# Shaping a minibinder for a Spirosoma PepSY-like protein

The target is a putative beta-lactamase-inhibitor-like PepSY-like domain-containing protein from Spirosoma: MRHLTPLVLLLGTLTGTIQAQLIPAKQVPIPVQQALRKLHPAVQHLQWERAAPYYEAIFTLNQNHRAIKFDVKGQVAETEVGIPITSLPPVISTYIKQHYPNERMQAAETVTKANGSMHYEIRITGMEVVFDKAGTYIEEEKD

The starting binder has 64 residues and three helices: SMWDEFKKFVKQNPKANEKDFEKFMKELLKREEEKNGGKKLSPAKRRRIFQYYEKIWRKIQRRR

Folding the sequences together gives this model.
Amino acid sequence: MRHLTPLVLLLGTLTGTIQAQLIPAKQVPIPVQQALRKLHPAVQHLQWERAAPYYEAIFTLNQNHRAIKFDVKGQVAETEVGIPITSLPPVISTYIKQHYPNERMQAAETVTKANGSMHYEIRITGMEVVFDKAGTYIEEEKD
Amino acid sequence: SMWDEFKKFVKQNPKANEKDFEKFMKELLKREEEKNGGKKLSPAKRRRIFQYYEKIWRKIQRRR
């Protein structure tokens, strides 16, 4: 009888980094799961990501994507909400057309932090462009 | 499922660029239509599904 090879996982950091970002719901702290259920009792296509020190729920609600970062106690640190590009303040659309004339706006989100501050993120090829709630340019976040 | 296929794509293609992701999503959505008797998804629904998976993919790409 030959010996069974020891169960040694040869997963490198790159492979582990990709897999470690997505986690099954059972690895999410109970207070975090309860916090999501209280905020949104019935979400669709729910996935969880470990983004230390946070747990991030990514899901669909009202046909748009949302993401919520929770601390380990279930307190909301940040909420991202997908919005129609047509709902953007016109100053944002004008800025994008003027400064990125060859780019198409691919997606738009609002990002709200725990303190209630809000900004817009606009997806174009290679980056997200960030605007405050008044529609004033803040920065580019290159991929 | 679409989710299982997406996880496989991410694992097998750690250096995928935006064009690779778009090609994968086009093929994924076509297979979903075939599973539903060839019924085409509306452009709005295709866009929403694409955006959902793109958001997850980009969050994964930002991790090291």

The site lies largely on the target's strands. It mixes acidic residues (Glu49, Glu56, Glu80, Glu109) with nonpolar ones (Ile58, Ala107), alongside His65 and Arg123, while loops contribute Leu22 and Pro84. All structures here are predicted, and every binding outcome is computed from them rather than measured.

Each variant mutates the working design, meaning the best binder so far, and is compared with it.

## The binder's outer helices and tail

The starting design has no reliable placement on the target, so its contacts are unknown. For predicted binding, is Lys55Arg/Ile56Arg/Lys59Arg/Ile60Leu, in helix 3, an upgrade or a downgrade?

A downgrade. Position 56 trades a nonpolar side chain for a charge, but the placement remains uncertain and no single mutation can be blamed.

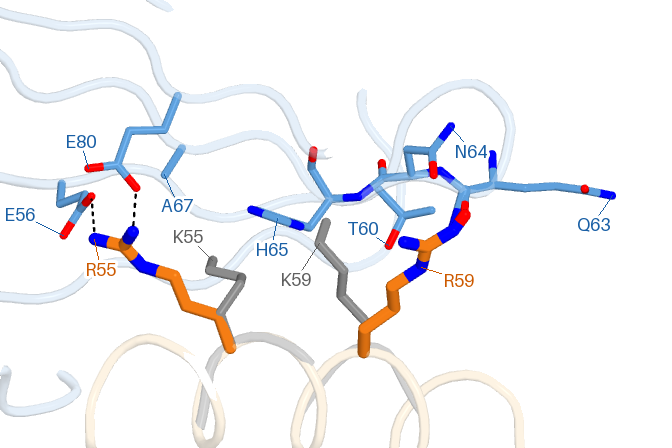
Lys59Arg and Lys55Arg, with old side chains gray, new ones orange, and target residues including Glu56, His65 and Glu80 blue. These views use one predicted model apiece and draw its polar contacts as dashes; the text goes by what most predictions agree on, which may be fewer bonds.

How does predicted affinity change with Arg48Lys/Lys55Glu, also in helix 3?

It falls. Reversing the charge at 55 may suit the acidic site poorly, though there is no dependable pose to check this against.

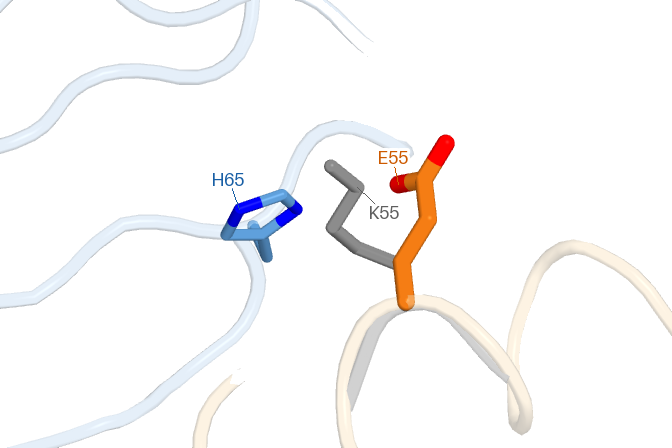
Lys55Glu with target His65.

In which direction does Lys55Leu/Arg64Ser, which removes positive charges from helix 3 and the tail, shift affinity?

Downward, by prediction. The binder still finds no settled position, so contacts cannot explain the drop.

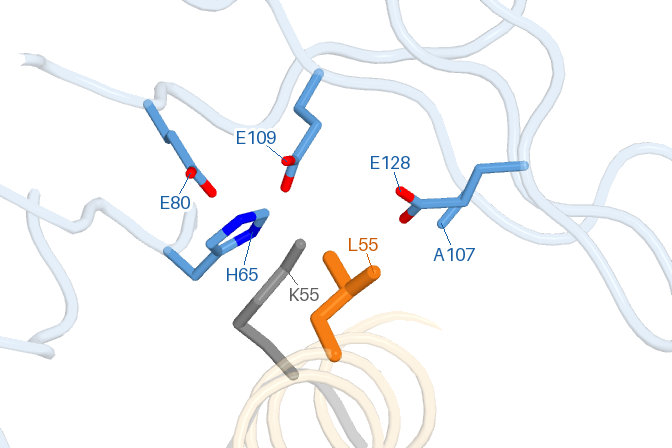
Lys55Leu with target His65, Glu80 and Glu109.

True or false: the helix 1 variant Lys11His and the working design are predicted to bind about equally?

True. Docking stays unresolved, and Lys11 is kept.

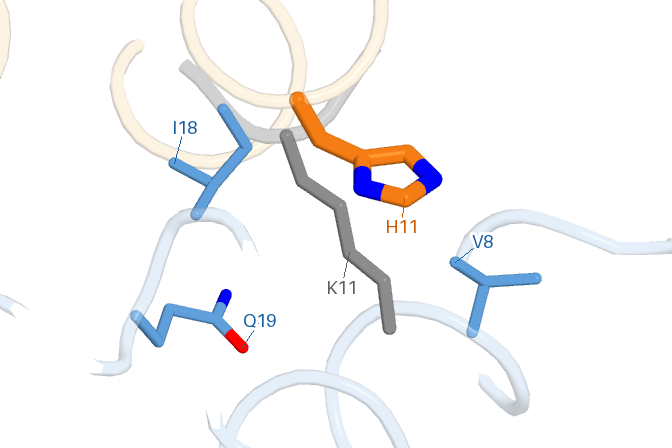
Lys11His with target Val8, Ile18 and Gln19.

Say Arg58Tyr puts an aromatic ring in place of a charge on helix 3. Gain, loss, or no real change in modelled binding?

A loss. Without a trustworthy pose, the cause stays open.

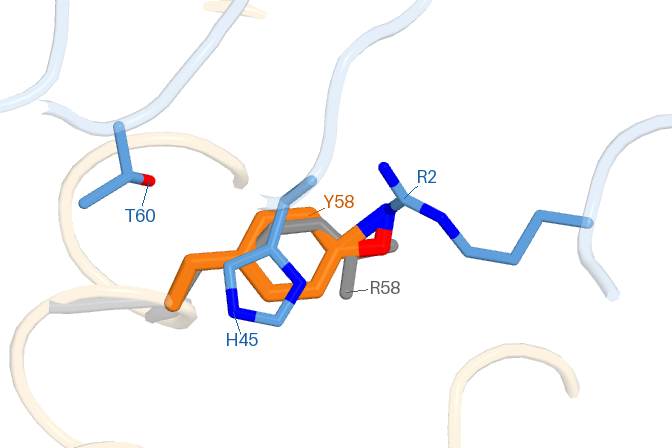
Arg58Tyr with target Arg2, His45 and Thr60.

Briefly, what does Arg58Lys/Arg63Gln, in helix 3 and the tail, do to predicted binding?

It impairs it, again with no reliable contacts to interpret. The starting sequence remains the working design.

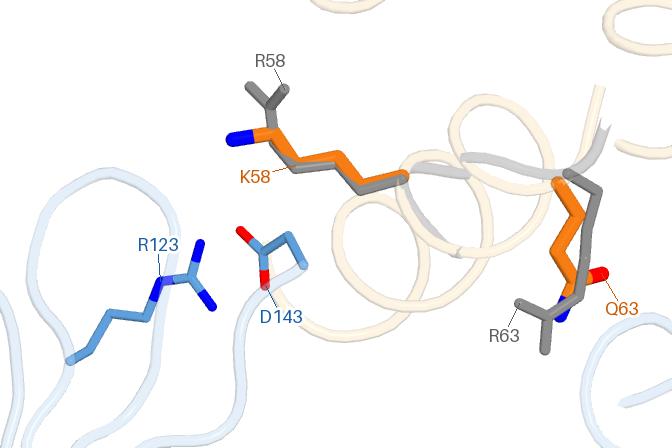
Arg63Gln and Arg58Lys with target Arg123 and Asp143.

Is Arg63Pro, alone in the tail, an upgrade or a downgrade for predicted binding?

An upgrade, and it is carried forward. The binder now takes a defined pose, yet Pro63 makes no lasting contact with the target. Proline restricts the backbone, so it may help indirectly by shaping the end of helix 3.

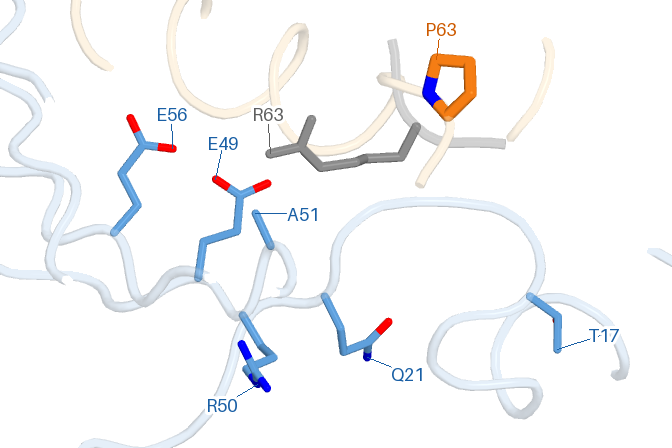
Arg63Pro with target Gln21, Glu49 and Arg50.

## Around target His65, Pro84 and Arg123

Binder Arg48 rests against and hydrogen-bonds to target Gln63, and Glu54 grazes target Gln106 and Arg123. Binder Glu22, in helix 2, and Ala44, in helix 3, have no regular partners. How does predicted affinity respond to Glu22Asn/Ala44Asn/Arg48Gln/Glu54Phe?

It rises, and all four mutations join the working design. The pose shifts, with Gln48 lying against target Asn64 and Gly82 and hydrogen-bonding to the target's His65 backbone. Asn44 meets target Pro84, Phe54 leans on target Arg123, and Asn22 brushes target Gln106 and Thr125. This fit may outweigh losses such as the salt bridge from binder Lys55 to target Glu109, but the credit belongs to the group.

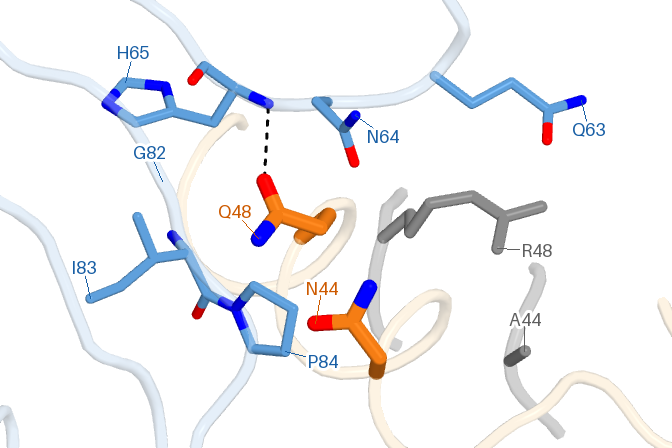
Arg48Gln and Ala44Asn with target Gln63, Asn64, His65 and Pro84.

Beyond Gln48 on helix 3, Lys55 now pairs with target Glu80 and lies along target Ile58, His65 and Ala67. Binder Ile56 nestles against target Leu22, Gln47 and Ile58, while the tail's Arg64 is free. Which way does Gln48Ser/Lys55Glu/Ile56Asp/Arg64Ile move predicted affinity?

Steeply downward. The binder docks differently: Ser48 touches target His65 and hydrogen-bonds to target Glu109, Glu55 only skims target Gln63, and Asp56 and Ile64 hold nothing. The new acids probably suit neither the target's glutamates nor its nonpolar patch.

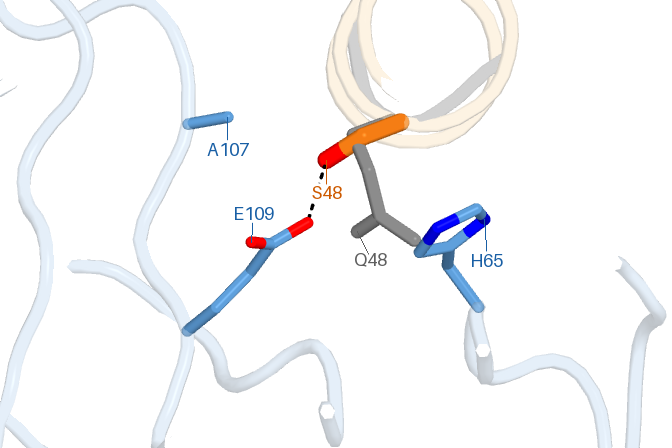
Gln48Ser with target His65, Ala107 and Glu109.

Binder Gln51 sits on target His65 and Ala107 and hydrogen-bonds to target Glu109. Binder Arg58 pairs with target Glu128 but lies near the like charge of target Arg123. True or false: Gln51Leu/Arg58Lys leaves predicted binding about the same?

False; the variant is predicted to bind far better and becomes the working design. Leu51 keeps the packing without the hydrogen bond, and Lys58 pairs with target Asp143. Binder Lys55 leaves target Ile58 and Ala67 and gains salt bridges to target Glu109 and Glu128. Leucine may be easier to bury, and lysine may ease repulsion, but neither is tested alone.

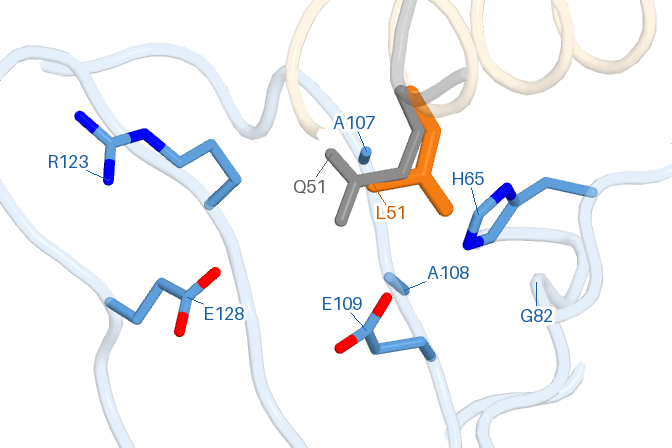
Gln51Leu with target His65, Ala107 and Glu109.

In helix 2, Glu18 forms a salt bridge with target Arg123, touches target Thr125 and hydrogen-bonds to the target's Gly126 backbone, although target Asp143 is close. Say we introduce Glu18Leu: gain, loss, or no real change?

A large predicted loss. Leu18 retains only the contact with target Thr125. Binder Asn22 also loses a hydrogen bond to target Gln106, and Lys58 now sits near target Arg123. The carboxylate's polar partners apparently matter more than any repulsion from the neighboring acid.

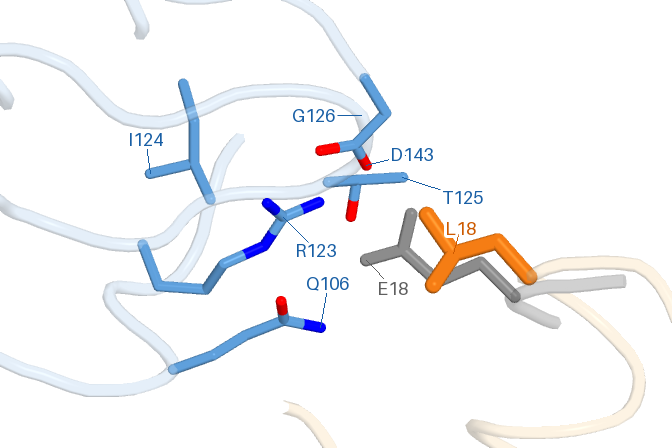
Glu18Leu with target Arg123, Thr125, Gly126 and Asp143.

## Along helix 3 to target Gln21 and Glu49

In the tail, Arg62 makes a salt bridge to target Glu49 and a backbone hydrogen bond to target Gln21. In short, what does Arg62Leu do to predicted binding?

It impairs it severely, and the binder no longer has a dependable pose. A greasy side chain may be a poor match for this polar edge.

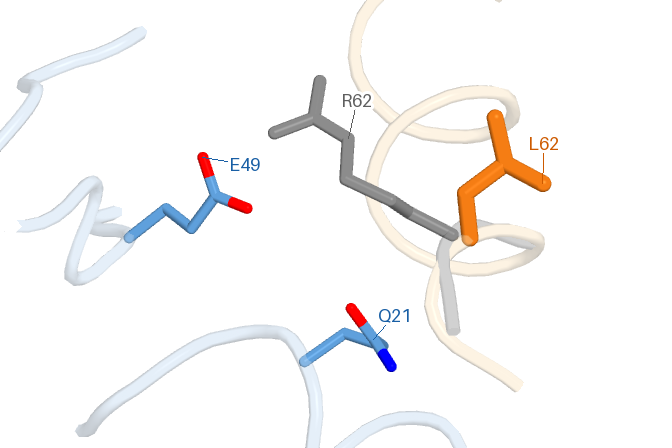
Arg62Leu with target Gln21 and Glu49.

Is Arg62Lys, which replaces that same arginine with another positive residue, a predicted upgrade or downgrade?

Neither; it is a sideways move, and Arg62 stays. Lys62 rests on target Gln21 without the salt bridge. Taken with the leucine result, this suggests that charge or polarity matters more than that particular pairing.

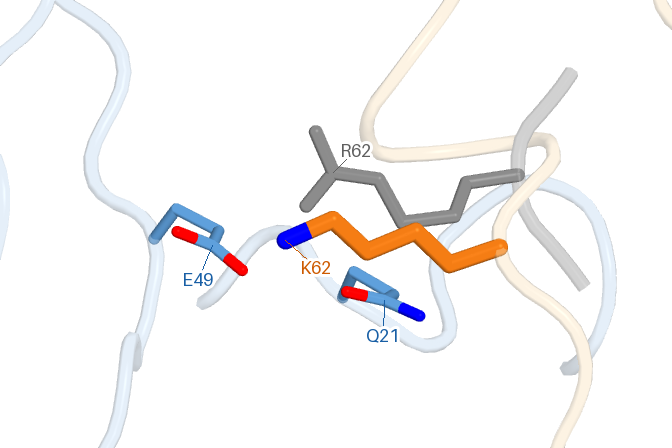
Arg62Lys with target Gln21 and Glu49.

Binder Ile56 currently fits against target Gln47 and Ile58. What happens to predicted affinity with Ile56Tyr?

It falls sharply, and the placement becomes uncertain. Tyrosine's ring and hydroxyl are plausibly too bulky or too polar for the space that isoleucine fills.

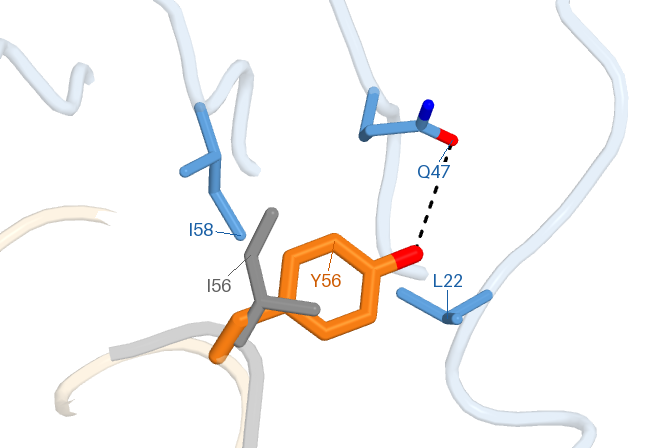
Ile56Tyr with target Leu22, Gln47 and Ile58.

One turn along, binder Ile60 contacts target Ile18 and Gln21. In which direction does Ile60His shift predicted affinity?

Neither direction, so Ile60 is retained. His60 has no steady partner, while neighbors adjust, with binder Ile56 reaching target Leu22. The packing at 60 appears dispensable.

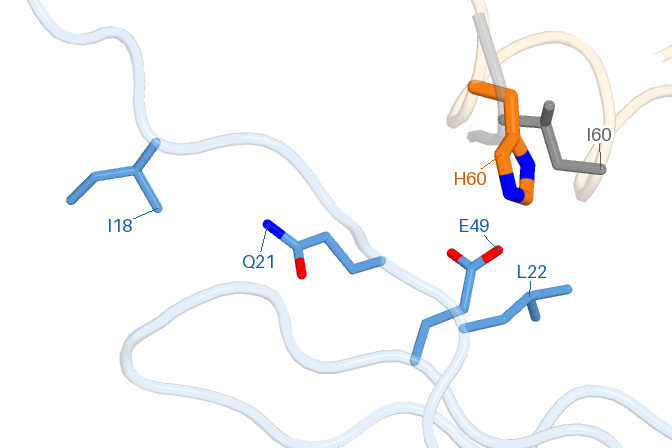
Ile60His with target Ile18, Gln21 and Leu22.

In helix 1, Lys7 grazes target Ile18. In helix 3, Asn44 touches target Pro84, Lys45 hydrogen-bonds to target Gln63, and Lys59 lies on target Glu49 and Ile58, forming salt bridges with target Glu49 and Glu56. True or false: Lys7Pro/Asn44Leu/Lys45Arg/Lys59Glu roughly matches the working design?

False; it is predicted to bind far worse, with no reliable docking. Proline could disrupt helix 1, and Glu59 could be repelled by the target's acids, but these effects cannot be separated.

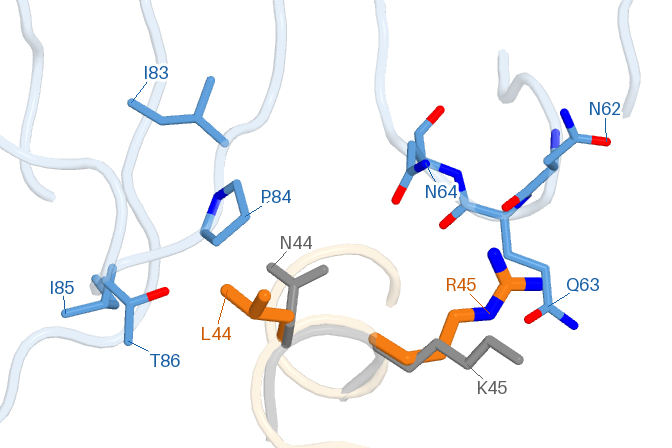
Asn44Leu and Lys45Arg with target Gln63, Asn64 and Pro84.

Say Lys59Val alone replaces that salt-bridging lysine. Gain, loss, or no real change in predicted binding?

A gain, and it is kept. Val59 tucks against target Gln21, Leu22 and Glu49. Binder Lys55 trades its bridges to target Glu109 and Glu128 for one to target Glu56 and returns to target Ile58, while Leu51 adds contact with target Glu109. Compact packing at 59, with Lys55 taking over a vacated acid, probably more than repays the lost bridges.

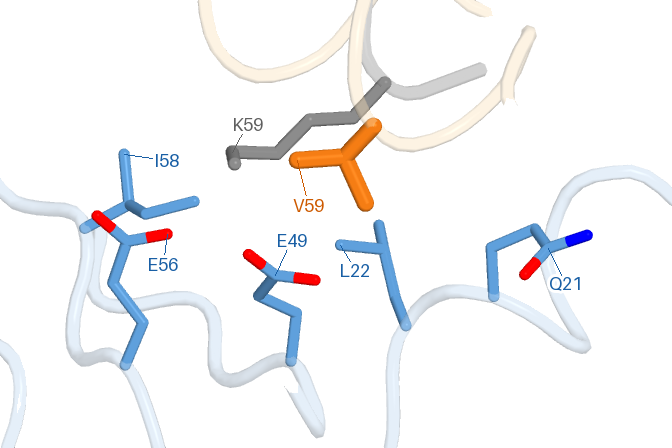
Lys59Val with target Gln21, Leu22, Glu49 and Glu56.

## The whole interface

The best design carries Glu22Asn/Ala44Asn/Arg48Gln/Gln51Leu/Glu54Phe/Arg58Lys/Lys59Val/Arg63Pro. Its interface is modelled with confidence, and it is predicted to bind far better than the start.

Its sequence is: SMWDEFKKFVKQNPKANEKDFNKFMKELLKREEEKNGGKKLSPNKRRQIFLYYFKIWKVIQRPR

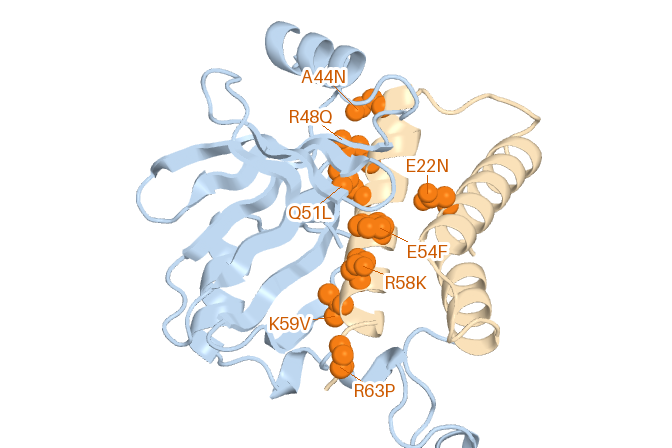
The final complex, with the target pale blue, the binder pale orange, and side chains that differ from the start as orange spheres.

The predictions favor a binder that lays helix 3 across the target's strands. Aliphatic side chains suit its core contacts: Leu51 on target His65 and Ala107, Ile56 on target Leu22 and Ile58, and Val59 beside target Leu22. Position 55 appears to need a positive charge for target Glu56 and Glu80. Binder Gln48 and Tyr52 hydrogen-bond to the target's backbone, and Phe54 covers target Arg123, though none of these three is tested individually.

At the edges, the predictions favor an acid at binder position 18 facing target Arg123, arginine or lysine at 62, and proline at 63. Position 60 tolerates histidine.

They argue against leucine at 18 or 62 and tyrosine at 56. With less certainty, because these mutations come in groups, they also disfavor a charge at 56 and acids at 55 or 59, where the binder faces the target's own glutamates.